# Editing an antibody Fv against nexilin

A tryptophan on a β-strand marks this site on nexilin, a protein of muscle. Nearby lie other aromatic side chains and loops rich in aspartate and glutamate.

Target: MKSLFMPILSPKTPTIPVSLKQSLDSIYSRSGAPWFKKSLKNTSVVDGEPVRFTVKITGEPKPQVTWWFEGEMLQDSEDYQYIERGETYCLYLPETFPEDEGEYMCKAVNNRGTSASTCILTIESKS

Starting Fv: VH: EVQLVESGGGLVQPGKSLKLSCEASGFTFSKHDMHWVRQAPGRGLESVAYITRKSGSGKYADAVKGRFTVSRDNAKNLLFLQMNILKSEDTAMYYCARPGQPGIYWGQGTMVTVSS VL: DIQMTQSPSSLPASLGDRVTINCQASQDIGFLLNWYQQKPGKAPKLLIYYASNLADGVPSRFSGSGSGRDSSFTISSLESEDIGSYYCQQSKFASLTFGPGTKLEIK

Predicted complex (target, then binder):
Amino acid sequence: MKSLFMPILSPKTPTIPVSLKQSLDSIYSRSGAPWFKKSLKNTSVVDGEPVRFTVKITGEPKPQVTWWFEGEMLQDSEDYQYIERGETYCLYLPETFPEDEGEYMCKAVNNRGTSASTCILTIESKS
Amino acid sequence: EVQLVESGGGLVQPGKSLKLSCEASGFTFSKHDMHWVRQAPGRGLESVAYITRKSGSGKYADAVKGRFTVSRDNAKNLLFLQMNILKSEDTAMYYCARPGQPGIYWGQGTMVTVSS
Amino acid sequence: DIQMTQSPSSLPASLGDRVTINCQASQDIGFLLNWYQQKPGKAPKLLIYYASNLADGVPSRFSGSGSGRDSSFTISSLESEDIGSYYCQQSKFASLTFGPGTKLEIK
Repeated sequence: MKSLFMPILSPKTPTIPVSLKQSLDSIYSRSGAPWFKKSLKNTSVVDGEPVRFTVKITGEPKPQVTWWFEGEMLQDSEDYQYIERGETYCLYLPETFPEDEGEYMCKAVNNRGTSASTCILTIESKS
Repeated sequence: EVQLVESGGGLVQPGKSLKLSCEASGFTFSKHDMHWVRQAPGRGLESVAYITRKSGSGKYADAVKGRFTVSRDNAKNLLFLQMNILKSEDTAMYYCARPGQPGIYWGQGTMVTVSS
Repeated sequence: DIQMTQSPSSLPASLGDRVTINCQASQDIGFLLNWYQQKPGKAPKLLIYYASNLADGVPSRFSGSGSGRDSSFTISSLESEDIGSYYCQQSKFASLTFGPGTKLEIK
């Protein structure tokens, strides 16, 4: 995840070495602050097809999760379905439109900290 | 800069209709849900209606259901509120609003006065 | 739909007082609550977002706390420019639901 909320160390590259990632995971797990075990990834779908964004987030106490599109928090509506199972959180769009193309963010918050993950959704034209 | 400009308010008699407009600029209008919020003189803020970024799906406060219709024209960057069967309790400043991060982007408002 | 309440509805206070405004939601909203200040004739100004975060440019005398269904907003030492109305607003559900407001006045 490129837009991972900066840990105490400020990583400047898109890729974190496995040993550093393991150390960061240990720090976040012990602090209780929210941490993305599985981050969002860029996705491309054909106009009209559904899309599902999936993350895994840990934290203690269990984080509150919000989803964002183009800087605006997504709220309950018929256009979105929110799925939570254990540490897995999904944003599901049953039907996509060209207007759905853009930047999506998942934000996790508890009283120990905040973390976020972002991705780009691209909508392909039908042939 | 995000800008929202309301128009169409005025003085009307009970039972009559008005249509409010909001012109949006400074953002990709079609990618955002839009809201109408009102404030009666000396009273608090009340959400009236909102419409998703894909037109055709509006939600309304109980006080206005069946009388008000929210709609949008994404090609023209316009949000509308059709207000039918106006009552004196509909007297308020009406704001066009877009939720932001953080906060809410507000227009300047347009005043609707319903009086005989 | 979600209902929001606030207490008190009117709050006379003296300069320098510590003032507290409470907000209750009809459903669990977690930390997803904002506080706004409104001056007469002006649009509401965001003060606190996500229960406890100060918006940019907001003085540190303002603070917020709470989670679940109950939240509070505090001014540690009231100043004359703090006169106005204060609203809580939930941000968990799509509607822009506000509390009924608290009118803060100088005695």

All structures and binding effects here are computed, not measured. Numbering is sequential along each chain. Binder residues are marked VH or VL, and unmarked residues belong to nexilin. Each candidate is compared with the parent sequence, the best design so far.

## VH K31I

The first edit replaces a CDR-H1 lysine in the starting Fv, which has no reliable pose from which to read contacts. For VH K31I, predicted binding is much higher, and this becomes the parent sequence. The isoleucine rests against F69 and E99, and its backbone hydrogen-bonds to Y80. A hydrophobic side chain probably suits this partly aromatic patch.

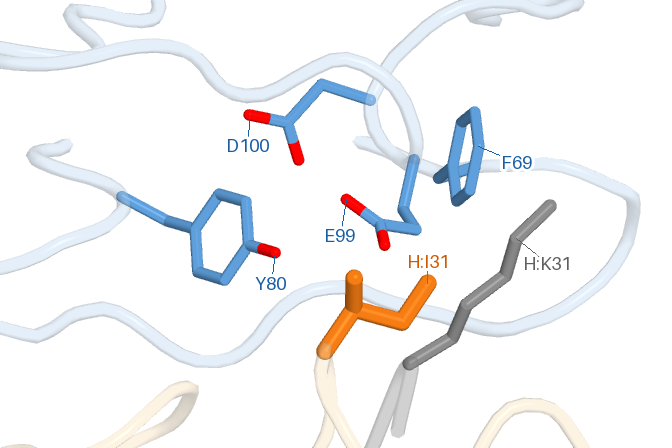
VH K31I near F69, Y80, E99 and D100, with the old binder overlaid on the new pose (old side chain gray, new orange, target blue). In every panel, a dashed line is a polar contact in that particular model; a bond that most other predictions lack is treated as absent in the text.

## VH R98N

In CDR-H3, VH R98 forms a salt bridge with E72. In simulations, the R98N variant is predicted to bind about as favorably as the parent sequence, which stays. The asparagine finds no lasting contact, but VH H32 gains a hydrogen bond to E72, perhaps compensating.

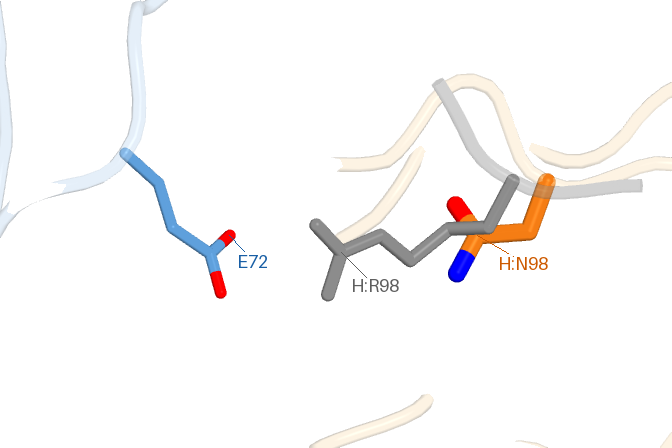
VH R98N beside E72.

## VL F31Y

VL F31, in CDR-L1, lies against the strand residues Q64 and V109. Modelled in the complex, the F31Y variant seems a stronger binder and is carried forward. Tyrosine keeps the same partners, so the contacts do not explain the gain.

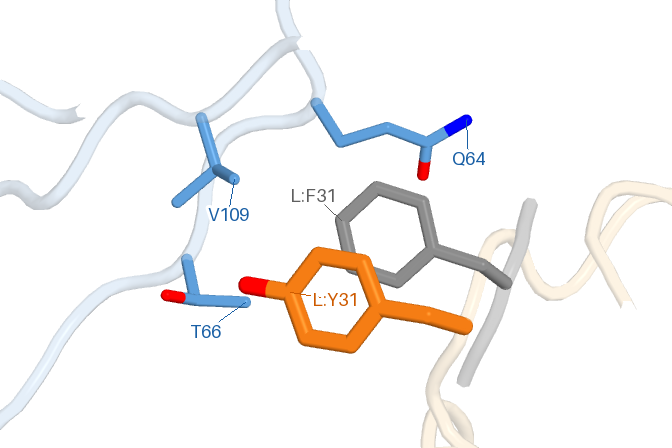
VL F31Y with Q64, T66 and V109.

## VH S30P

VH S30, in CDR-H1, grazes E99. For S30P, predicted binding is steady, and the parent sequence stays. Proline makes no persistent contact, suggesting that the serine's touch contributes little.

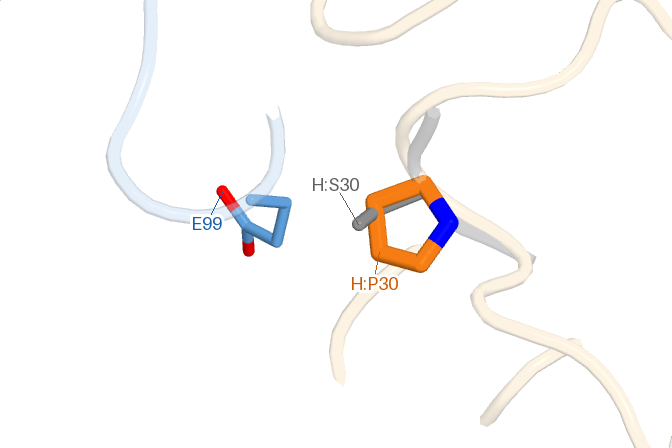
VH S30P beside E99.

## VH S30I, Q101N, P102F and VL F93Y

VH S30 brushes E99, while in CDR-H3, VH Q101 rests on M73 and VH P102 has no stable partner. In CDR-L3, VL F93 lies against D76 and hydrogen-bonds to Q75 through its backbone. This candidate is predicted to bind more favorably than the parent sequence, and all four edits are kept.

VH I30 now packs against E99. VH N101 meets E72 and hydrogen-bonds to the backbones of G71 and M73. VH F102 still lacks a partner, and VL Y93 retains the old contacts. The added packing and hydrogen bonds may both help, but their shares cannot be separated.

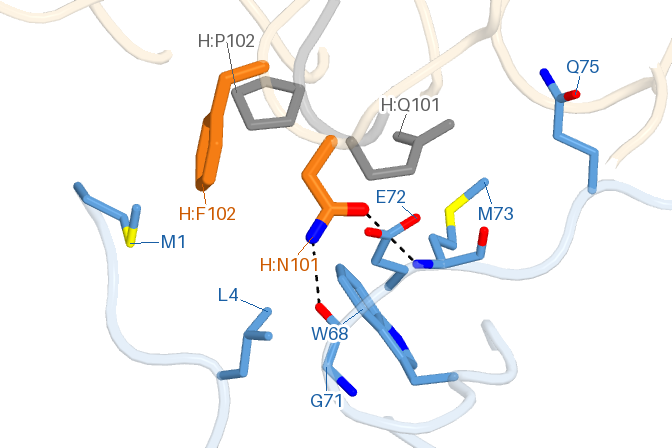
VH Q101N and P102F, with target residues including G71, E72 and M73.

## VH D33P and VL N53K, S91A

VH D33, in CDR-H1, sits near the like-charged D79. VL N53, in CDR-L2, has no regular contact, and the backbone of VL S91, in CDR-L3, bonds to Q75. The modelled variant appears to bind more strongly and becomes the parent sequence.

VH P33 skims D79 and Y80, VL K53 remains unpaired, and VL A91 keeps the backbone bond. VH I30 gains F97 and VH T52 gains E78 and D79, while VL Y93 loses its bond to Q75. Relief of charge repulsion is a plausible cause, though no edit is isolated.

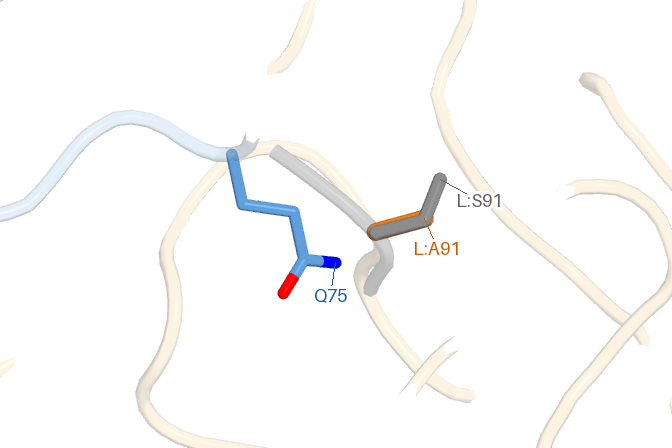
VL S91A beside Q75.

## VH Y50H, S57G, N101D and VL Y93L

In CDR-H2, VH Y50 grazes S77 and D79, and VH S57 grazes E78. VH N101 bonds to the G71 and M73 backbones, and VL Y93 rests on D76. For these edits together, predicted binding is lower, and none is kept.

Both CDR-H2 contacts vanish, although VL L93 still meets D76. VH D101 lies against E72 and M73 but bonds only to M73, and VH P99 leaves Q75. Several losses could contribute.

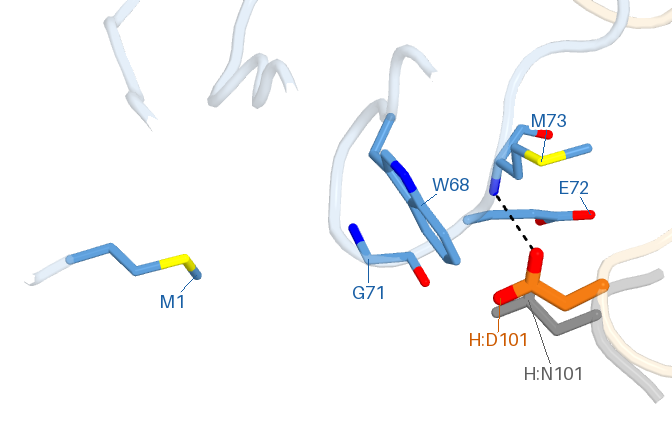
VH N101D with W68, G71, E72 and M73.

## VH K59R

VH K59, in CDR-H2, forms a salt bridge with E78. From simulations, K59R is expected to bind about as well as the parent sequence and is not adopted. Arginine preserves the bridge, while VH I30 loses F97. Either positive side chain appears to serve.

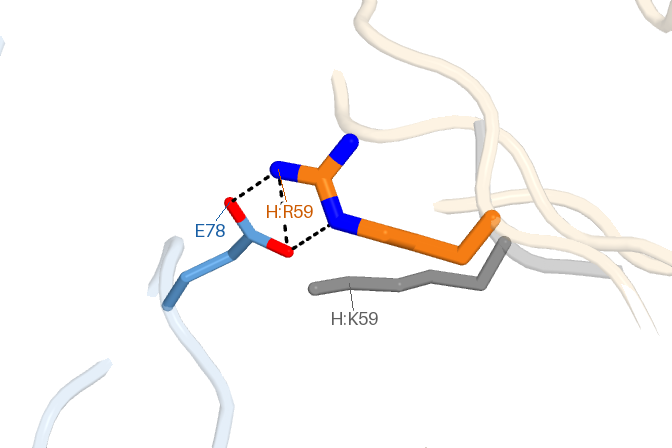
VH K59R beside E78.

## VH R53N and VL G30Y, Y31M

VH R53, in CDR-H2, packs against D79, Y80 and F97, hydrogen-bonds to D79, Y80 and E95, and forms a salt bridge with D100. VL G30 brushes Q64, and VL Y31 rests on it. The modelled variant seems a far weaker binder and is dropped.

No reliable pose remains. Asparagine lacks the reach and charge to reproduce the arginine's network, making it the likeliest cause, though the VL edits may share the blame.

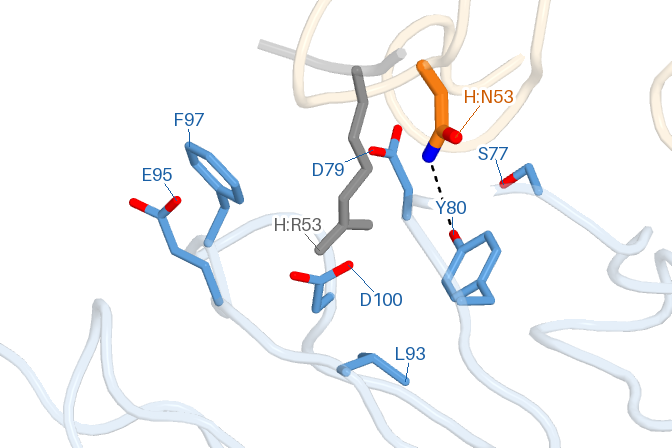
VH R53N with target residues including D79, Y80, E95, F97 and D100.

## VH N101D

This candidate changes only the asparagine that bonds to the G71 and M73 backbones. For VH N101D, predicted binding is lower, so asparagine stays. Aspartate packs against W68 and E72 and keeps the M73 bond, but loses G71. It lacks the amide's hydrogen-bond donor and brings negative charge near E72, both likely costs.

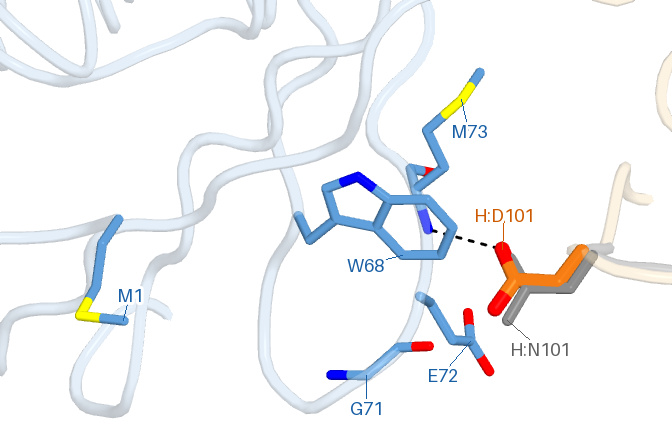
VH N101D alone, with W68, G71, E72 and M73.

## VL D28E

VL D28, in CDR-L1, just reaches Q64. In simulations, D28E is predicted to bind about as favorably as the parent sequence, which stays. Glutamate makes no lasting contact, and a new backbone bond from VL I29 to Q64 brings no clear benefit. The position looks peripheral.

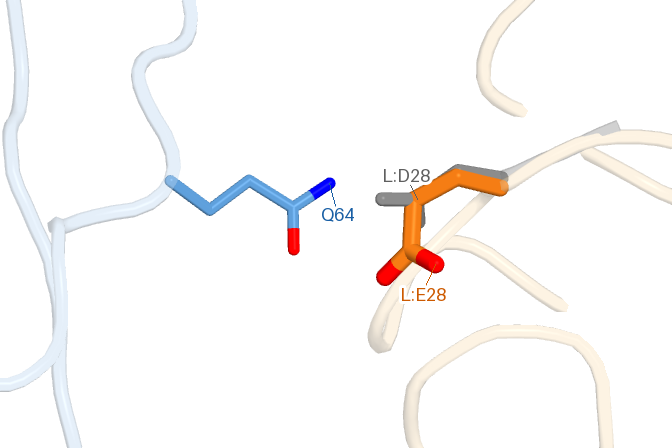
VL D28E beside Q64.

## VH P33L, K54F and VL Y93L

VH P33 skims D79 and Y80. VH K54, in CDR-H2, pairs with E95 and lies against F97, and VL Y93 rests on D76. The modelled variant appears to bind more weakly and is set aside.

VH L33 grazes S77 and D79, and VL L93 retains D76. VH F54 keeps F97 but cannot form the salt bridge, and VH I30 loses F97. The missing charge pair is one possible explanation.

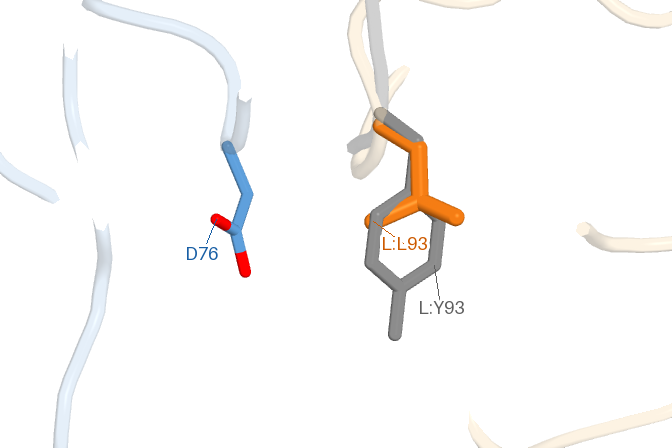
VL Y93L beside D76.

## VH I30S, P33D, K54R

VH I30 packs against F97 and E99, VH P33 lies near D79, and VH K54 engages E95 and F97. For this combination, predicted binding is much lower, and the parent sequence stays.

The complex has no dependable pose. Arginine conserves charge, so suspicion falls on the lost isoleucine and the restored aspartate. Yet earlier parents held a pose with both VH S30 and D33, so the combination may matter.

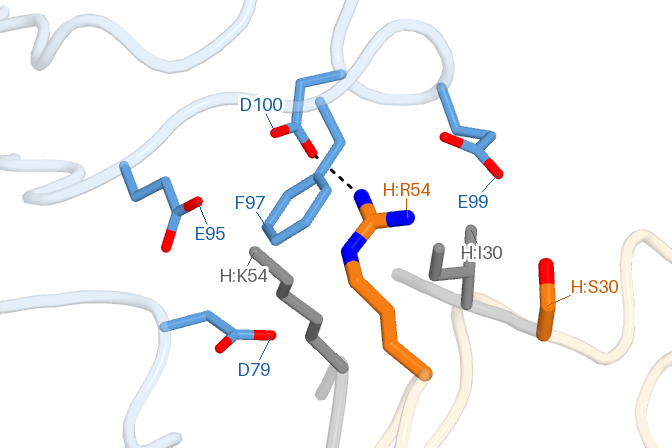
VH K54R and I30S with D79, E95, F97, E99 and D100.

## VH T52F and VL Y93I, A94V

VH T52, in CDR-H2, rests on E78 and D79. In CDR-L3, VL Y93 packs against D76, and VL A94 bonds to it backbone to backbone. This candidate is predicted to bind less favorably than the parent sequence and is not kept.

VH F52 shifts to S77 and E78, and VH R53 loses its packing on Y80. VL I93 bonds to Q75 and VL V94 meets S77, but both lose D76. Added bulk and branching may disturb the fit along this loop.

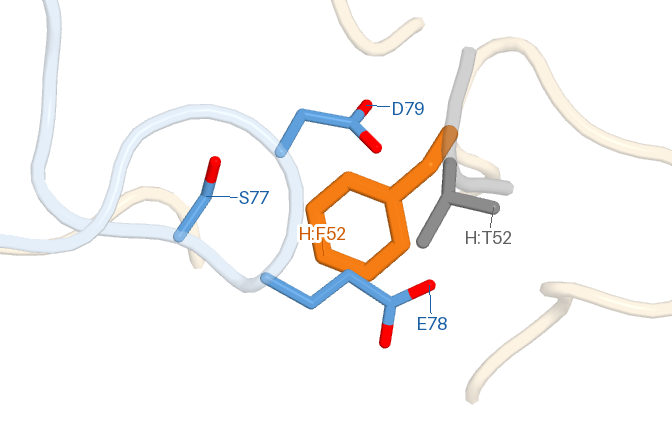
VH T52F with S77, E78 and D79.

## VH I31F and VL A91H, K92S

VH I31 contacts F69, Y80 and E99. In CDR-L3, the backbones of VL A91 and K92 bond to Q75 and D76, respectively. The modelled variant seems a much weaker binder and is discarded.

All those contacts survive. VH F31 adds D100, and VL H91 adds M73 and another bond to Q75. The contacts therefore do not explain the decline, although crowding or the loss of positive charge near D76 could contribute.

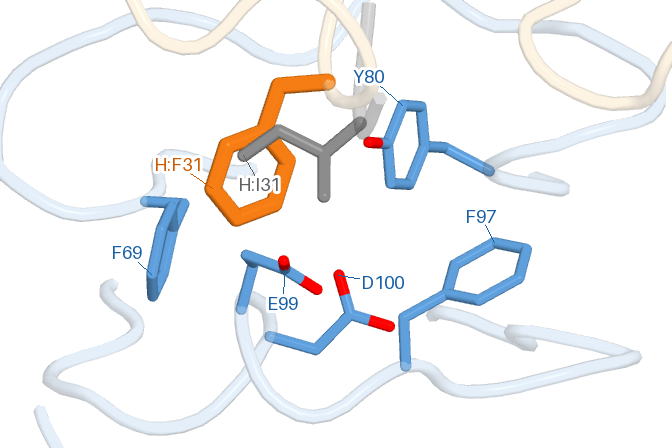
VH I31F with F69, Y80, F97, E99 and D100.

## VH P99N

VH P99, in CDR-H3, lies against Q75. For P99N, predicted binding is essentially unchanged, and proline stays. Asparagine keeps the packing and adds a hydrogen bond to Q75, which may merely replace one made with water.

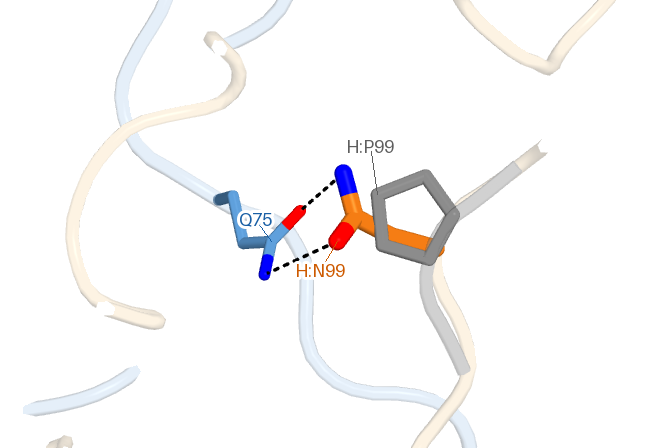
VH P99N beside Q75.

## The resulting Fv

The best design carries VH S30I, K31I, D33P, Q101N and P102F, with VL F31Y, N53K, S91A and F93Y. It has a confidently modelled interface and is predicted to bind far better than the starting Fv.

Final sequence: VH: EVQLVESGGGLVQPGKSLKLSCEASGFTFIIHPMHWVRQAPGRGLESVAYITRKSGSGKYADAVKGRFTVSRDNAKNLLFLQMNILKSEDTAMYYCARPGNFGIYWGQGTMVTVSS VL: DIQMTQSPSSLPASLGDRVTINCQASQDIGYLLNWYQQKPGKAPKLLIYYASKLADGVPSRFSGSGSGRDSSFTISSLESEDIGSYYCQQAKYASLTFGPGTKLEIK

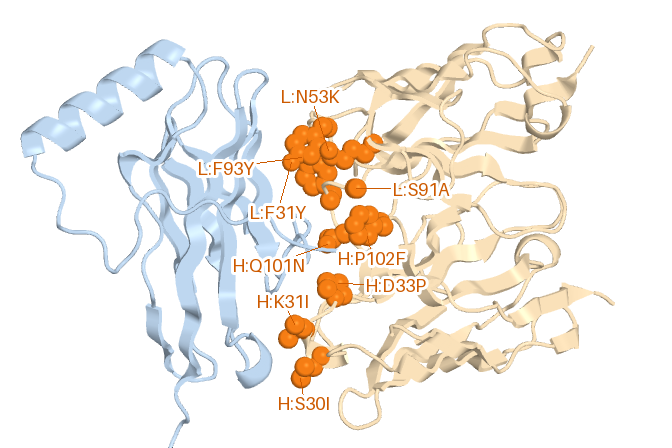
The final complex, with nexilin pale blue, the Fv pale orange and side chains that differ from the start as orange spheres.

## What nexilin asks of a binder

The predictions favor hydrophobic packing surrounded by positive charge. Isoleucine at VH 31, facing F69 and E99, is the best-supported single edit, and VH I30 extends the packing to F97. VH R53 has the richest network, reaching D79, Y80, E95, F97 and D100. VH K54 pairs with E95, and either lysine or arginine at VH 59 pairs with E78. The salt bridge from VH R98 appears replaceable.

At the G71–M73 backbone, the predictions prefer the neutral amide of VH N101. They favor tyrosine over phenylalanine at VL 31, beside Q64. VL L32 and Y50 cover T66, M73 and W68, while the CDR-L3 backbone holds Q75 and D76.

The predictions argue against aspartate at VH 101 and, less certainly, at VH 33, both of which face acidic residues. Evidence from combined edits also cautions against removing the charges at VH 53 and 54, or adding bulk at VH 31, VH 52, VL 91 and VL 94.